# A minibinder against a RelE/ParE family toxin

A tyrosine on a helix, beside the edge of a β-sheet, marked the binding site on this target, a bacterial RelE/ParE family toxin from a type II toxin-antitoxin system. All structures and binding outcomes here were computed, and none was measured.

Target sequence: MAYKIEWDIRAYRELKEINNKDAVRILNAVNKLYKQPYVSGEPLEGKFKGKYRMRVGDYRVIYWVKEDEKTVYIISVGHRKDIYR

Starting 92-residue minibinder: SMDKKELLKDLSPEDRKLAKKMFKKAEKYKISESDVLVAILVFLVAREKGAYISMHPTPDGRFRSEVYPKKPSDEEIIKEFEKFLKELEKKQ

Predicted structure:
């Protein structure tokens, strides 16, 4: 069973600040979420409970899974130093 | 930041030909080169998985991608890409 991927426009626009090779690596990793979103990332705690983090080199992808809609929402993409802003 | 020359340099001959057509289609729209570059990457990466991708804006300002298990033709990709550019232009 496959999930749909939705991008927050802010997360989509964050890709513009990333070099081509890293952006491709991030997109390939995000595309893996179609099948196994709960395994591909790690769950977050505290105020981010219910969200997941996927590591791609020095970058982090924050997402949440709406199981009732079979949809993965990409909330943010950024360098590990900047991701929680 | 993304760079057009770097993107084209790293593509296969087939993907480069497709990307050049996509860039030409994008000239019709008032969209920044950086937005066009990101869109092209999204579509080409999905195609690499052998998938047809459709990108739709949602009312809350997101873009939904849907993956179909059929490898798209270049014409199908360009058609969907142009639809996405029209929607992206509206949201500027």
């Amino acid at each position: 069973m496959a999930y749909k991927i939705e991008w927050d426009i802010r997360a989509y626009r964050e890709l513009k600040e990333i070099n081509n090779k890293d952006a491709v690596r991030i997109l390939n990793a995000v595309n893996k979420l179609y099948k196994q979103p709960y395994v591909s990332g790690e769950p977050l705690e505290g105020k981010f409970k219910g969200k997941y983090r996927m590591r791609v080199g020095d970058y982090r992808v924050i997402y949440w899974v709406k199981e009732d809609e079979k949809t993965v929402y990409i909330i943010s993409v950024g360098h590990r130093k900047d991701i929680y802003r | 930041s993304m760079d057009k020359k770097e993107l084209l340099k790293d593509l296969s001959p087939e993907d480069r030909k497709l990307a050049k057509k996509m860039f030409k289609k994008a000239e019709k729209y008032k969209i920044s080169e950086s937005d066009v570059l990101v869109a092209i990457l999204v579509f080409l990466v999905a195609r690499e998985k052998g998938a047809y991708i459709s990108m739709h804006p949602t009312p809350d300002g997101r873009f939904r991608s849907e993956v179909y298990p059929k490898k798209p033709s270049d014409e199908e990709i360009i058609k969907e890409f142009e639809k996405f550019l029209k929607e992206l232009e509206k949201k500027q």

The binder's second strand paired with the target strand around I5 and W7. Its third helix lay across the target's helices, from Y12 to N31, and its N-terminus met the target loop at I18. Every swap was made in the binder, and each variant was compared with the parent, the best design up to that point.

## The paired strand and the helical face

S65V likely disfavored complex formation. Besides pairing with target I5 through its backbone, the serine had hydrogen-bonded to the I5 backbone and to target Y34. Valine has no hydroxyl to offer, which may have mattered in this parent, but the variant could not be placed reliably on the target. It was dropped.

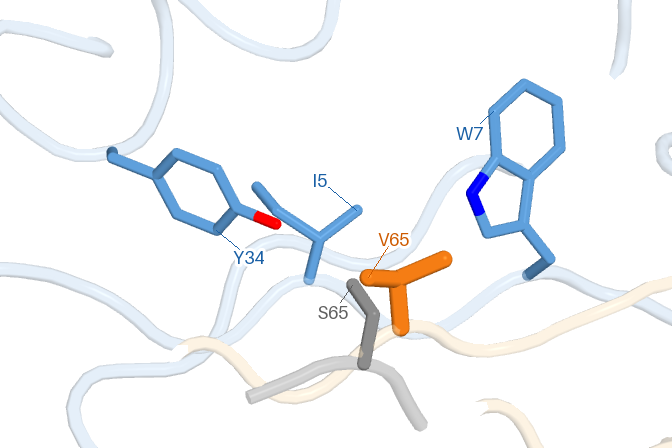
S65V laid onto the parent's pose near target I5, W7 and Y34, with the old side chain gray, the new one orange and target residues blue. Each close-up shows one of several predicted models, with close polar atoms joined by dashes; the description keeps to bonds found in a majority of the models.

Predicted affinity following S1V and R64H turned out lower. Binder S1 had only grazed the target from K16 to N20, whereas R64 had rested against target K4 and formed a salt bridge with E6. A shorter, mostly neutral histidine would replace that bridge poorly, though the swaps were not separated and the bound arrangement was uncertain.

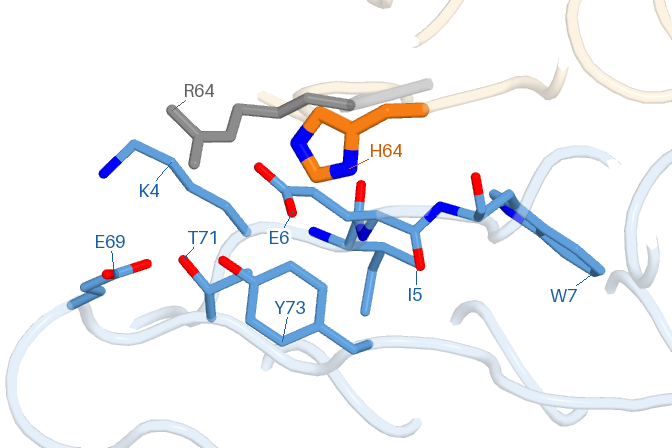
R64H overlaid on the parent's pose, near target K4, E6 and Y73.

The L41Q variant was predicted to bind far worse. On the third helix, the leucine had sat against target A23, V24 and L27. No dependable complex emerged, but a polar amide would plausibly be costly to bury against side chains that offer it no hydrogen bonds.

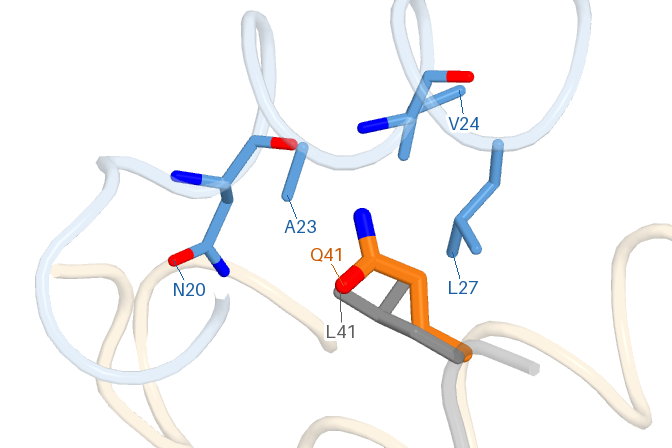
L41Q overlaid on the parent's pose, facing target N20, A23, V24 and L27.

R64N likely hindered complex formation. Asparagine is uncharged and lacks the reach that had let arginine lie along target K4 and E6. The variant had no well-defined placement, but as a lone swap it suggested that the starting design drew some support from those strand contacts.

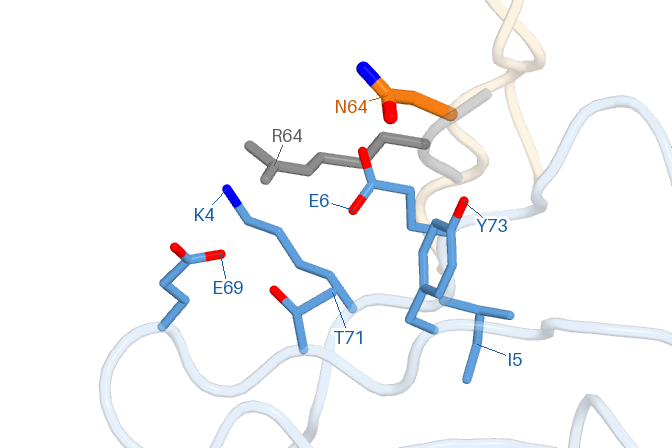
R64N beside target K4, E6 and neighboring residues.

Computed affinity following V38D and F63Y turned out far lower, with no trustworthy bound structure. Binder V38 had nestled among target Y12, L15 and K16, while F63 had paired with the backbone of target W7 and touched I9. Burying a carboxylate at position 38 was a plausible cause, although the hydroxyl added at 63 could have contributed.

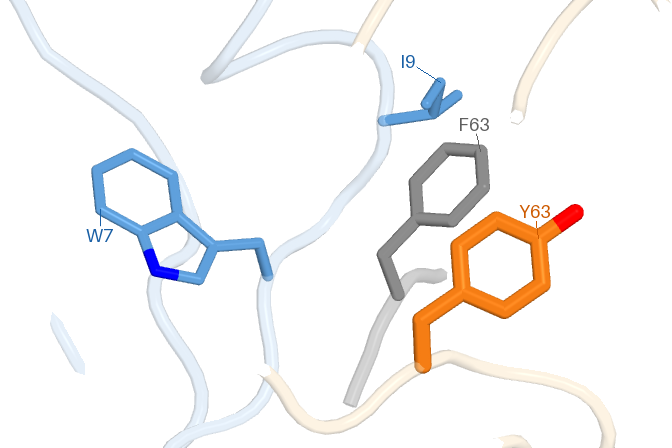
F63Y next to target W7 and I9.

The variant with L41V and R64T was expected to bind far worse. Valine shortened the side chain facing target A23, V24 and L27, and threonine removed the charge paired with target E6. Either loss could have hurt, and the new contacts could not be read with confidence. The starting design remained the parent.

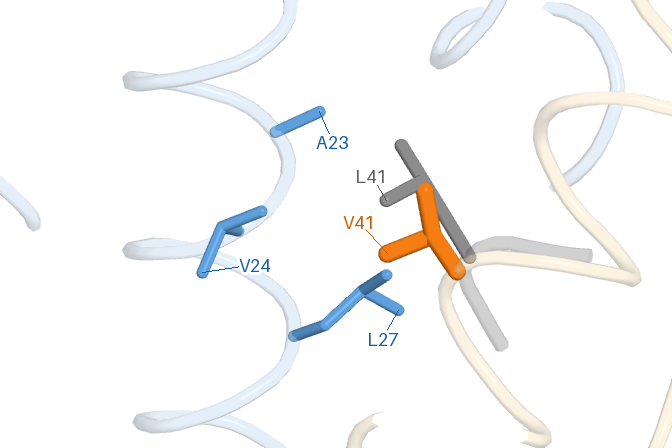
L41V set onto the parent's pose, opposite target A23, V24 and L27.

## The ends of the third helix

S34G with K49Q likely favored complex formation, and by a wide margin. The lysine had simply leaned on target N31, whereas glutamine hydrogen-bonded to N31 and to both the side chain and backbone of target N28. An amide can donate and accept hydrogen bonds, which may have suited these asparagines. At the other end of the helix, glycine gave up most of the serine's contact with target K16, while binder D35 gained a hydrogen bond to target Y12. Binder S1 and M2 settled against target E17 and K16, although S65 lost its bond to target Y34. Neither swap could be credited alone, and both passed into the new parent.

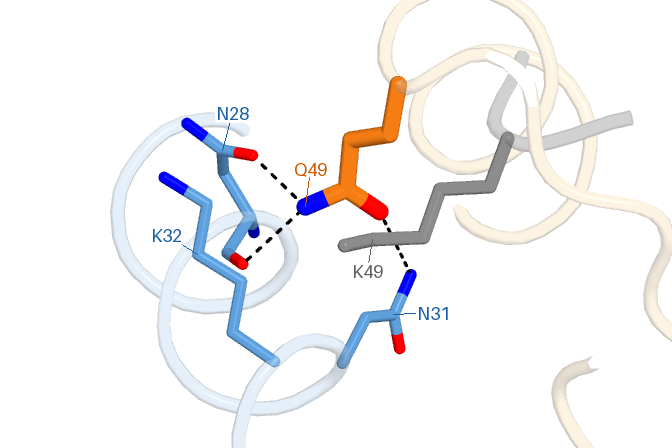
K49Q with target N28, N31 and K32.

Modelled affinity following D35V and P69A turned out far lower. Valine still touched target Y12 but could not keep the aspartate's salt bridge with K16, while position 69, in a loop, stayed at the fringe of target Y34. Binder M2 also lost its backbone bond to target I18, and binder R62 came near the like charge of target K66. The missing bridge was a reasonable suspect, though not an isolated one.

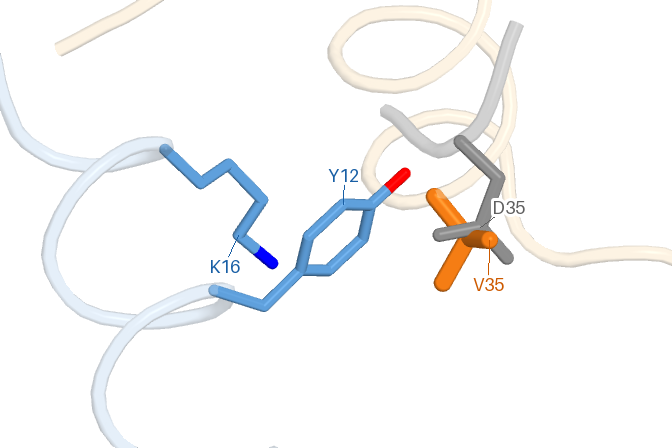
D35V beside target Y12 and K16.

The variant with L41N and Q49A was predicted to bind far worse, and it found no reliable position. Alanine could not reproduce the glutamine's hydrogen bonds to target N28 and N31. Binder L41 had only skimmed target A23, V24 and L27 in this parent, but asparagine still put a polar group opposite that greasy patch. Both swaps were discarded.

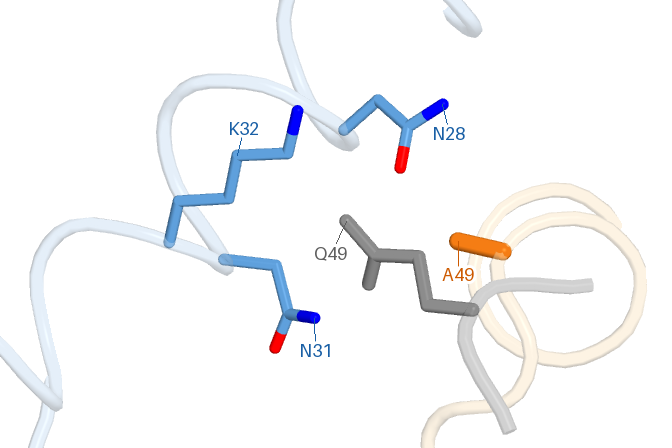
Q49A facing target N28, N31 and K32.

## Between strand and helix

F63I likely gave complex formation a large boost. The backbone bond to target W7 survived, while the side chain went from touching target W7 and Y12 to touching I9 and Y12. Other nonpolar contacts appeared: binder M55 met target Y12, V38 met L15, and L41 met V24. Binder D35 lost its hydrogen bond to target Y12, and R62 left target D8 and I9. The smaller, β-branched isoleucine suits a strand and may have let the surfaces seat more closely. This variant became the parent.

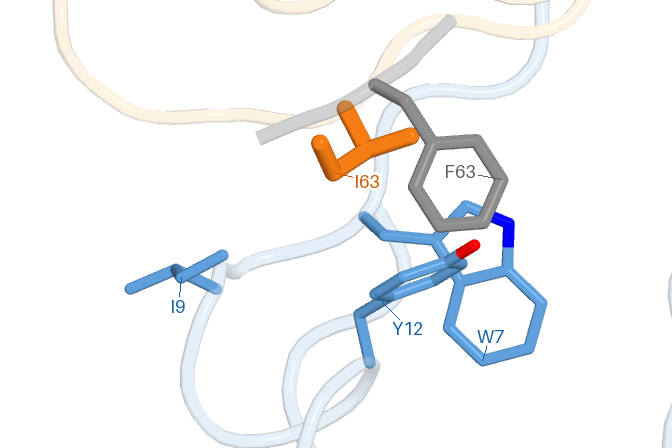
F63I among target W7, I9 and Y12.

## The N-terminus and the outer rim

Predicted affinity following M2Y and G34E turned out lower. Binder M2 had lain against target L15 and K16 and made backbone bonds with K16 and I18. Tyrosine traded all of that for contact with target N20. Glutamate at 34 reached target K16 but formed no salt bridge. Dislodging the N-terminus may have cost more than the new contacts returned.

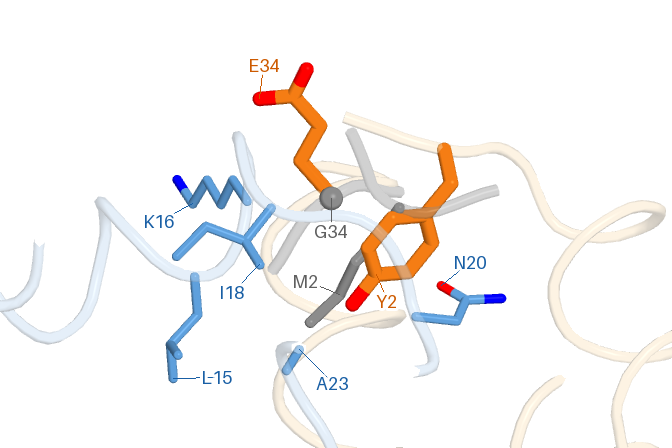
M2Y and G34E around target L15, K16, I18 and N20.

R64S with E66M likely left complex formation about unaffected. Serine still touched target E6, and methionine took over the contact with target K4. Binder D35 gained a salt bridge to target R13, and S65 regained its hydrogen bond to the backbone of target I5. The arginine had made no salt bridge in this parent, so it may have mattered less here, or methionine may have compensated. The parent was kept.

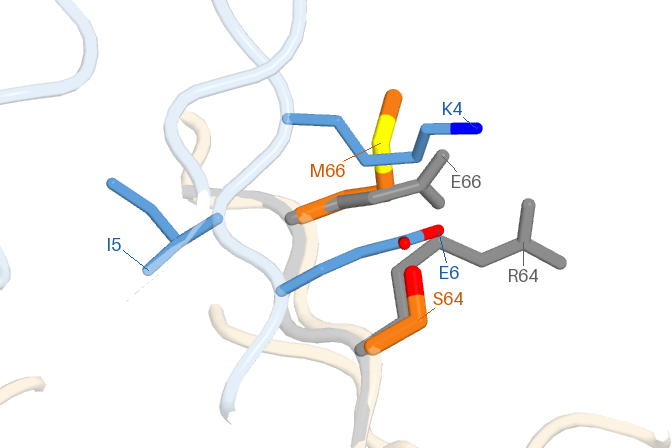
R64S and E66M across from target K4, I5 and E6.

The P69G variant was computed to bind worse. Proline had only brushed target Y34, and glycine made no lasting contact. Binder Q49 shifted its packing from target N28 to N31, and G61 gained a backbone bond to target I9. These contacts did not explain the decline, though a more flexible loop might.

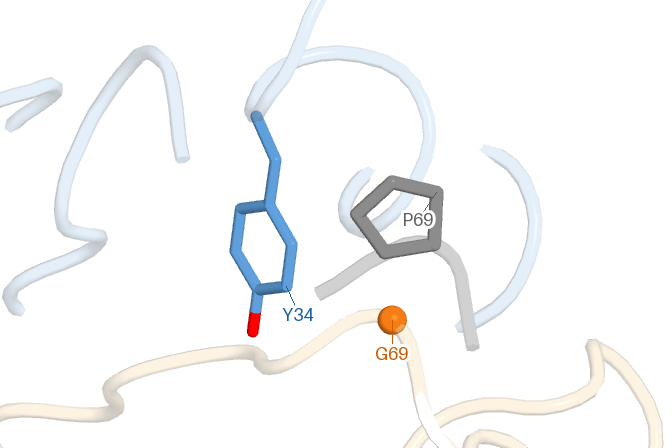
P69G near target Y34.

## The central helix and its neighboring strand

Expected affinity following D35V and V38L turned out far lower. Leucine kept the contacts of V38 with target Y12, L15 and K16, but position 35 again lost its salt bridge to K16. Binder M2 also came away from target L15 and lost its backbone bonds to K16 and I18. Both variants carrying D35V thus loosened the N-terminus, suggesting that the aspartate helped organize this corner of the interface.

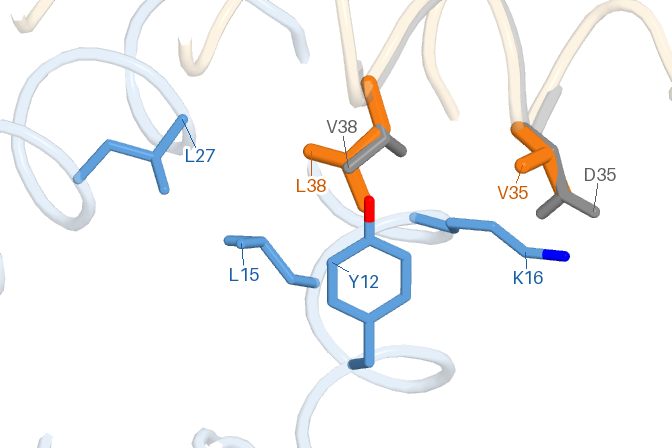
V38L and D35V with target Y12, L15, K16 and L27.

The variant with V38L and S65V was predicted to bind about the same, and it was not carried forward. Leucine again met target Y12, L15 and K16, and valine preserved the backbone pairing with target I5. Binder D35, L41 and G61 picked up contacts with target R13, L27 and I9, respectively. Unlike in the starting design, S65 had no side-chain hydrogen bonds to the target to lose. That may have made valine tolerable, or the swaps may have offset each other.

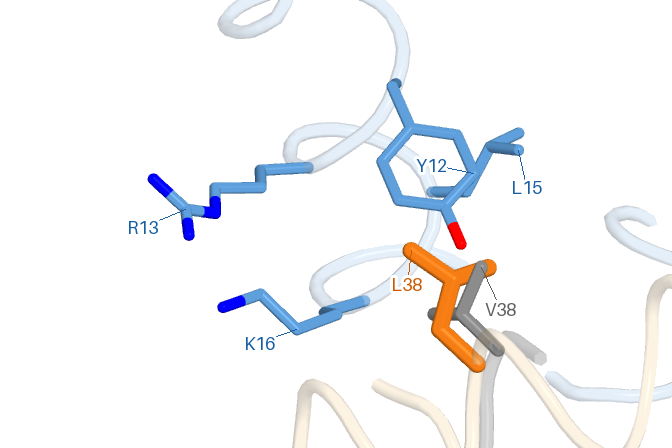
V38L against target Y12, R13, L15 and K16.

R62S likely made little difference to complex formation. On the binder's strand, arginine had formed a salt bridge with target E6 and rested on Y73. Serine hydrogen-bonded to E6 instead, while binder R64 slipped off that glutamate. A small polar partner apparently sufficed, and the parent stayed as it was.

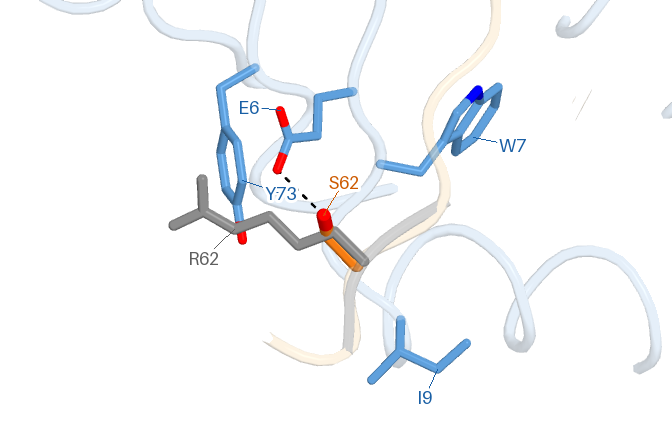
R62S near target E6, W7, I9 and Y73.

Computed affinity following L41M and G61I turned out lower. Methionine reached target N20 and L27 as well as V24, while isoleucine lost the glycine's faint contact with target I9. Binder D35 gained contact with target Y12, but V38 left L15, Q49 stopped resting on N28, and M2 lost its backbone bond to K16. The longer methionine may have nudged the helix, or the strand may have needed glycine's flexibility.

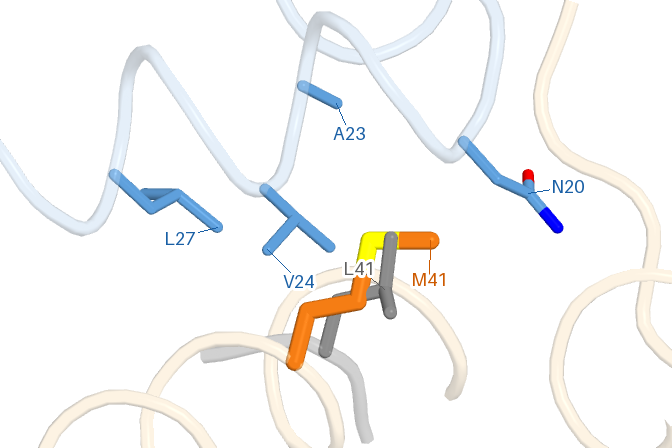
L41M opposite target N20, A23, V24 and L27.

The variant with V38L and V67I was predicted to bind better. Leucine placed more nonpolar bulk among the same target residues, Y12, L15 and K16. On the strand, isoleucine kept the valine's contact with target Y34 and extended to N31. Fuller packing probably helped, though neither swap was tested alone. Both entered the parent.

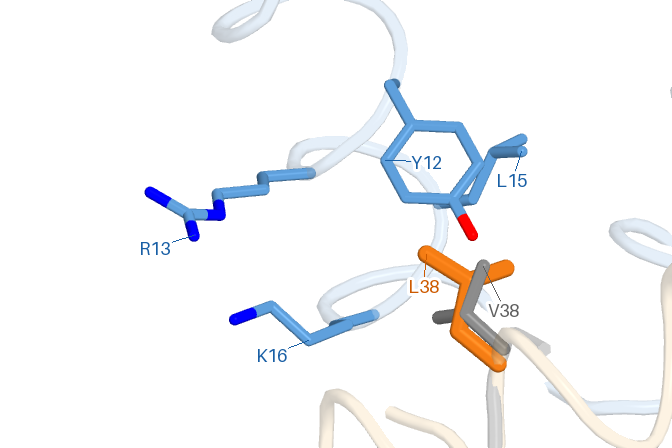
V38L surrounded by target Y12, R13, L15 and K16.

## The tip of the N-terminus

S1N likely left complex formation essentially unchanged. Serine had rested against target E17, and asparagine only skirted the stretch from K16 to N20. This terminal side chain seemed to contribute little, and the swap was not kept.

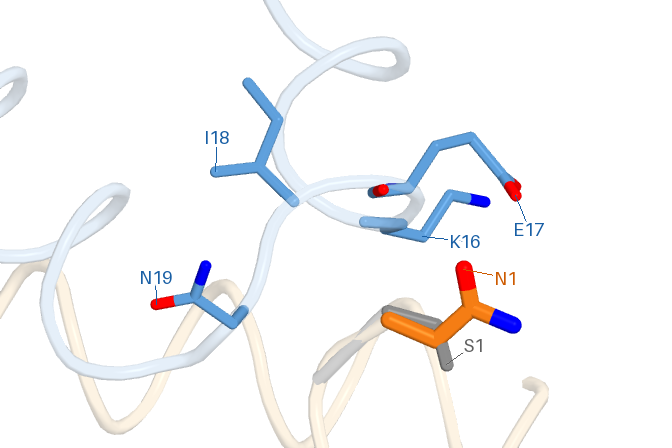
S1N alongside target K16, E17, I18 and N19.

## The whole interface

The best design carried S34G, V38L, K49Q, F63I and V67I. It was predicted to bind far better than the start, with a confidently modelled interface.

Final sequence: SMDKKELLKDLSPEDRKLAKKMFKKAEKYKISEGDVLLAILVFLVAREQGAYISMHPTPDGRIRSEIYPKKPSDEEIIKEFEKFLKELEKKQ

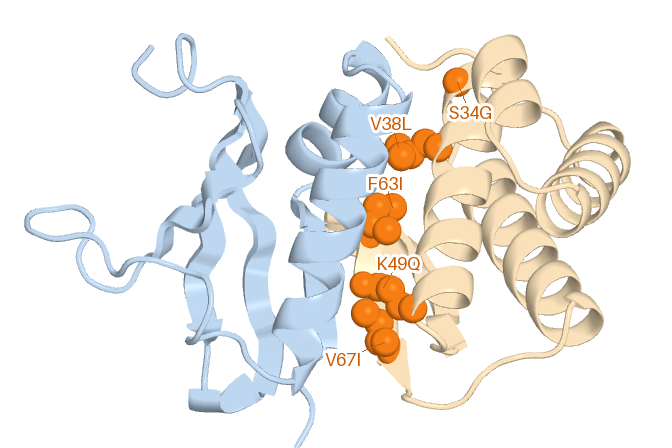
The final complex, with the target pale blue, the binder pale orange and side chains that differ from the start as orange spheres.

The predictions favored aliphatic side chains around target Y12. Isoleucine at binder position 63 was the clearest single gain, and L38, V42 and M55 completed that cluster. Further along the site, they favored keeping leucine at binder 41 opposite target V24, and isoleucine at 67, which arrived together with L38, against target N31 and Y34.

Polar contacts framed this core. The favored design had an aspartate at binder 35 for target K16, and a glutamine at 49, introduced along with G34, for target N28 and N31. Backbone bonds tied binder 63 and 65 to target W7 and I5, and binder M2 to target K16 and I18. Binder positions 1 and 62 accepted other polar side chains, while 64 and 65 were sensitive at the start and tolerated change only in paired swaps on a later parent.

The predictions argued against polar residues at binder 41 and glycine at 69. On the weaker evidence of paired swaps, they also disfavored a negative charge at 38, valine in place of the aspartate at 35, and an aromatic ring at position 2.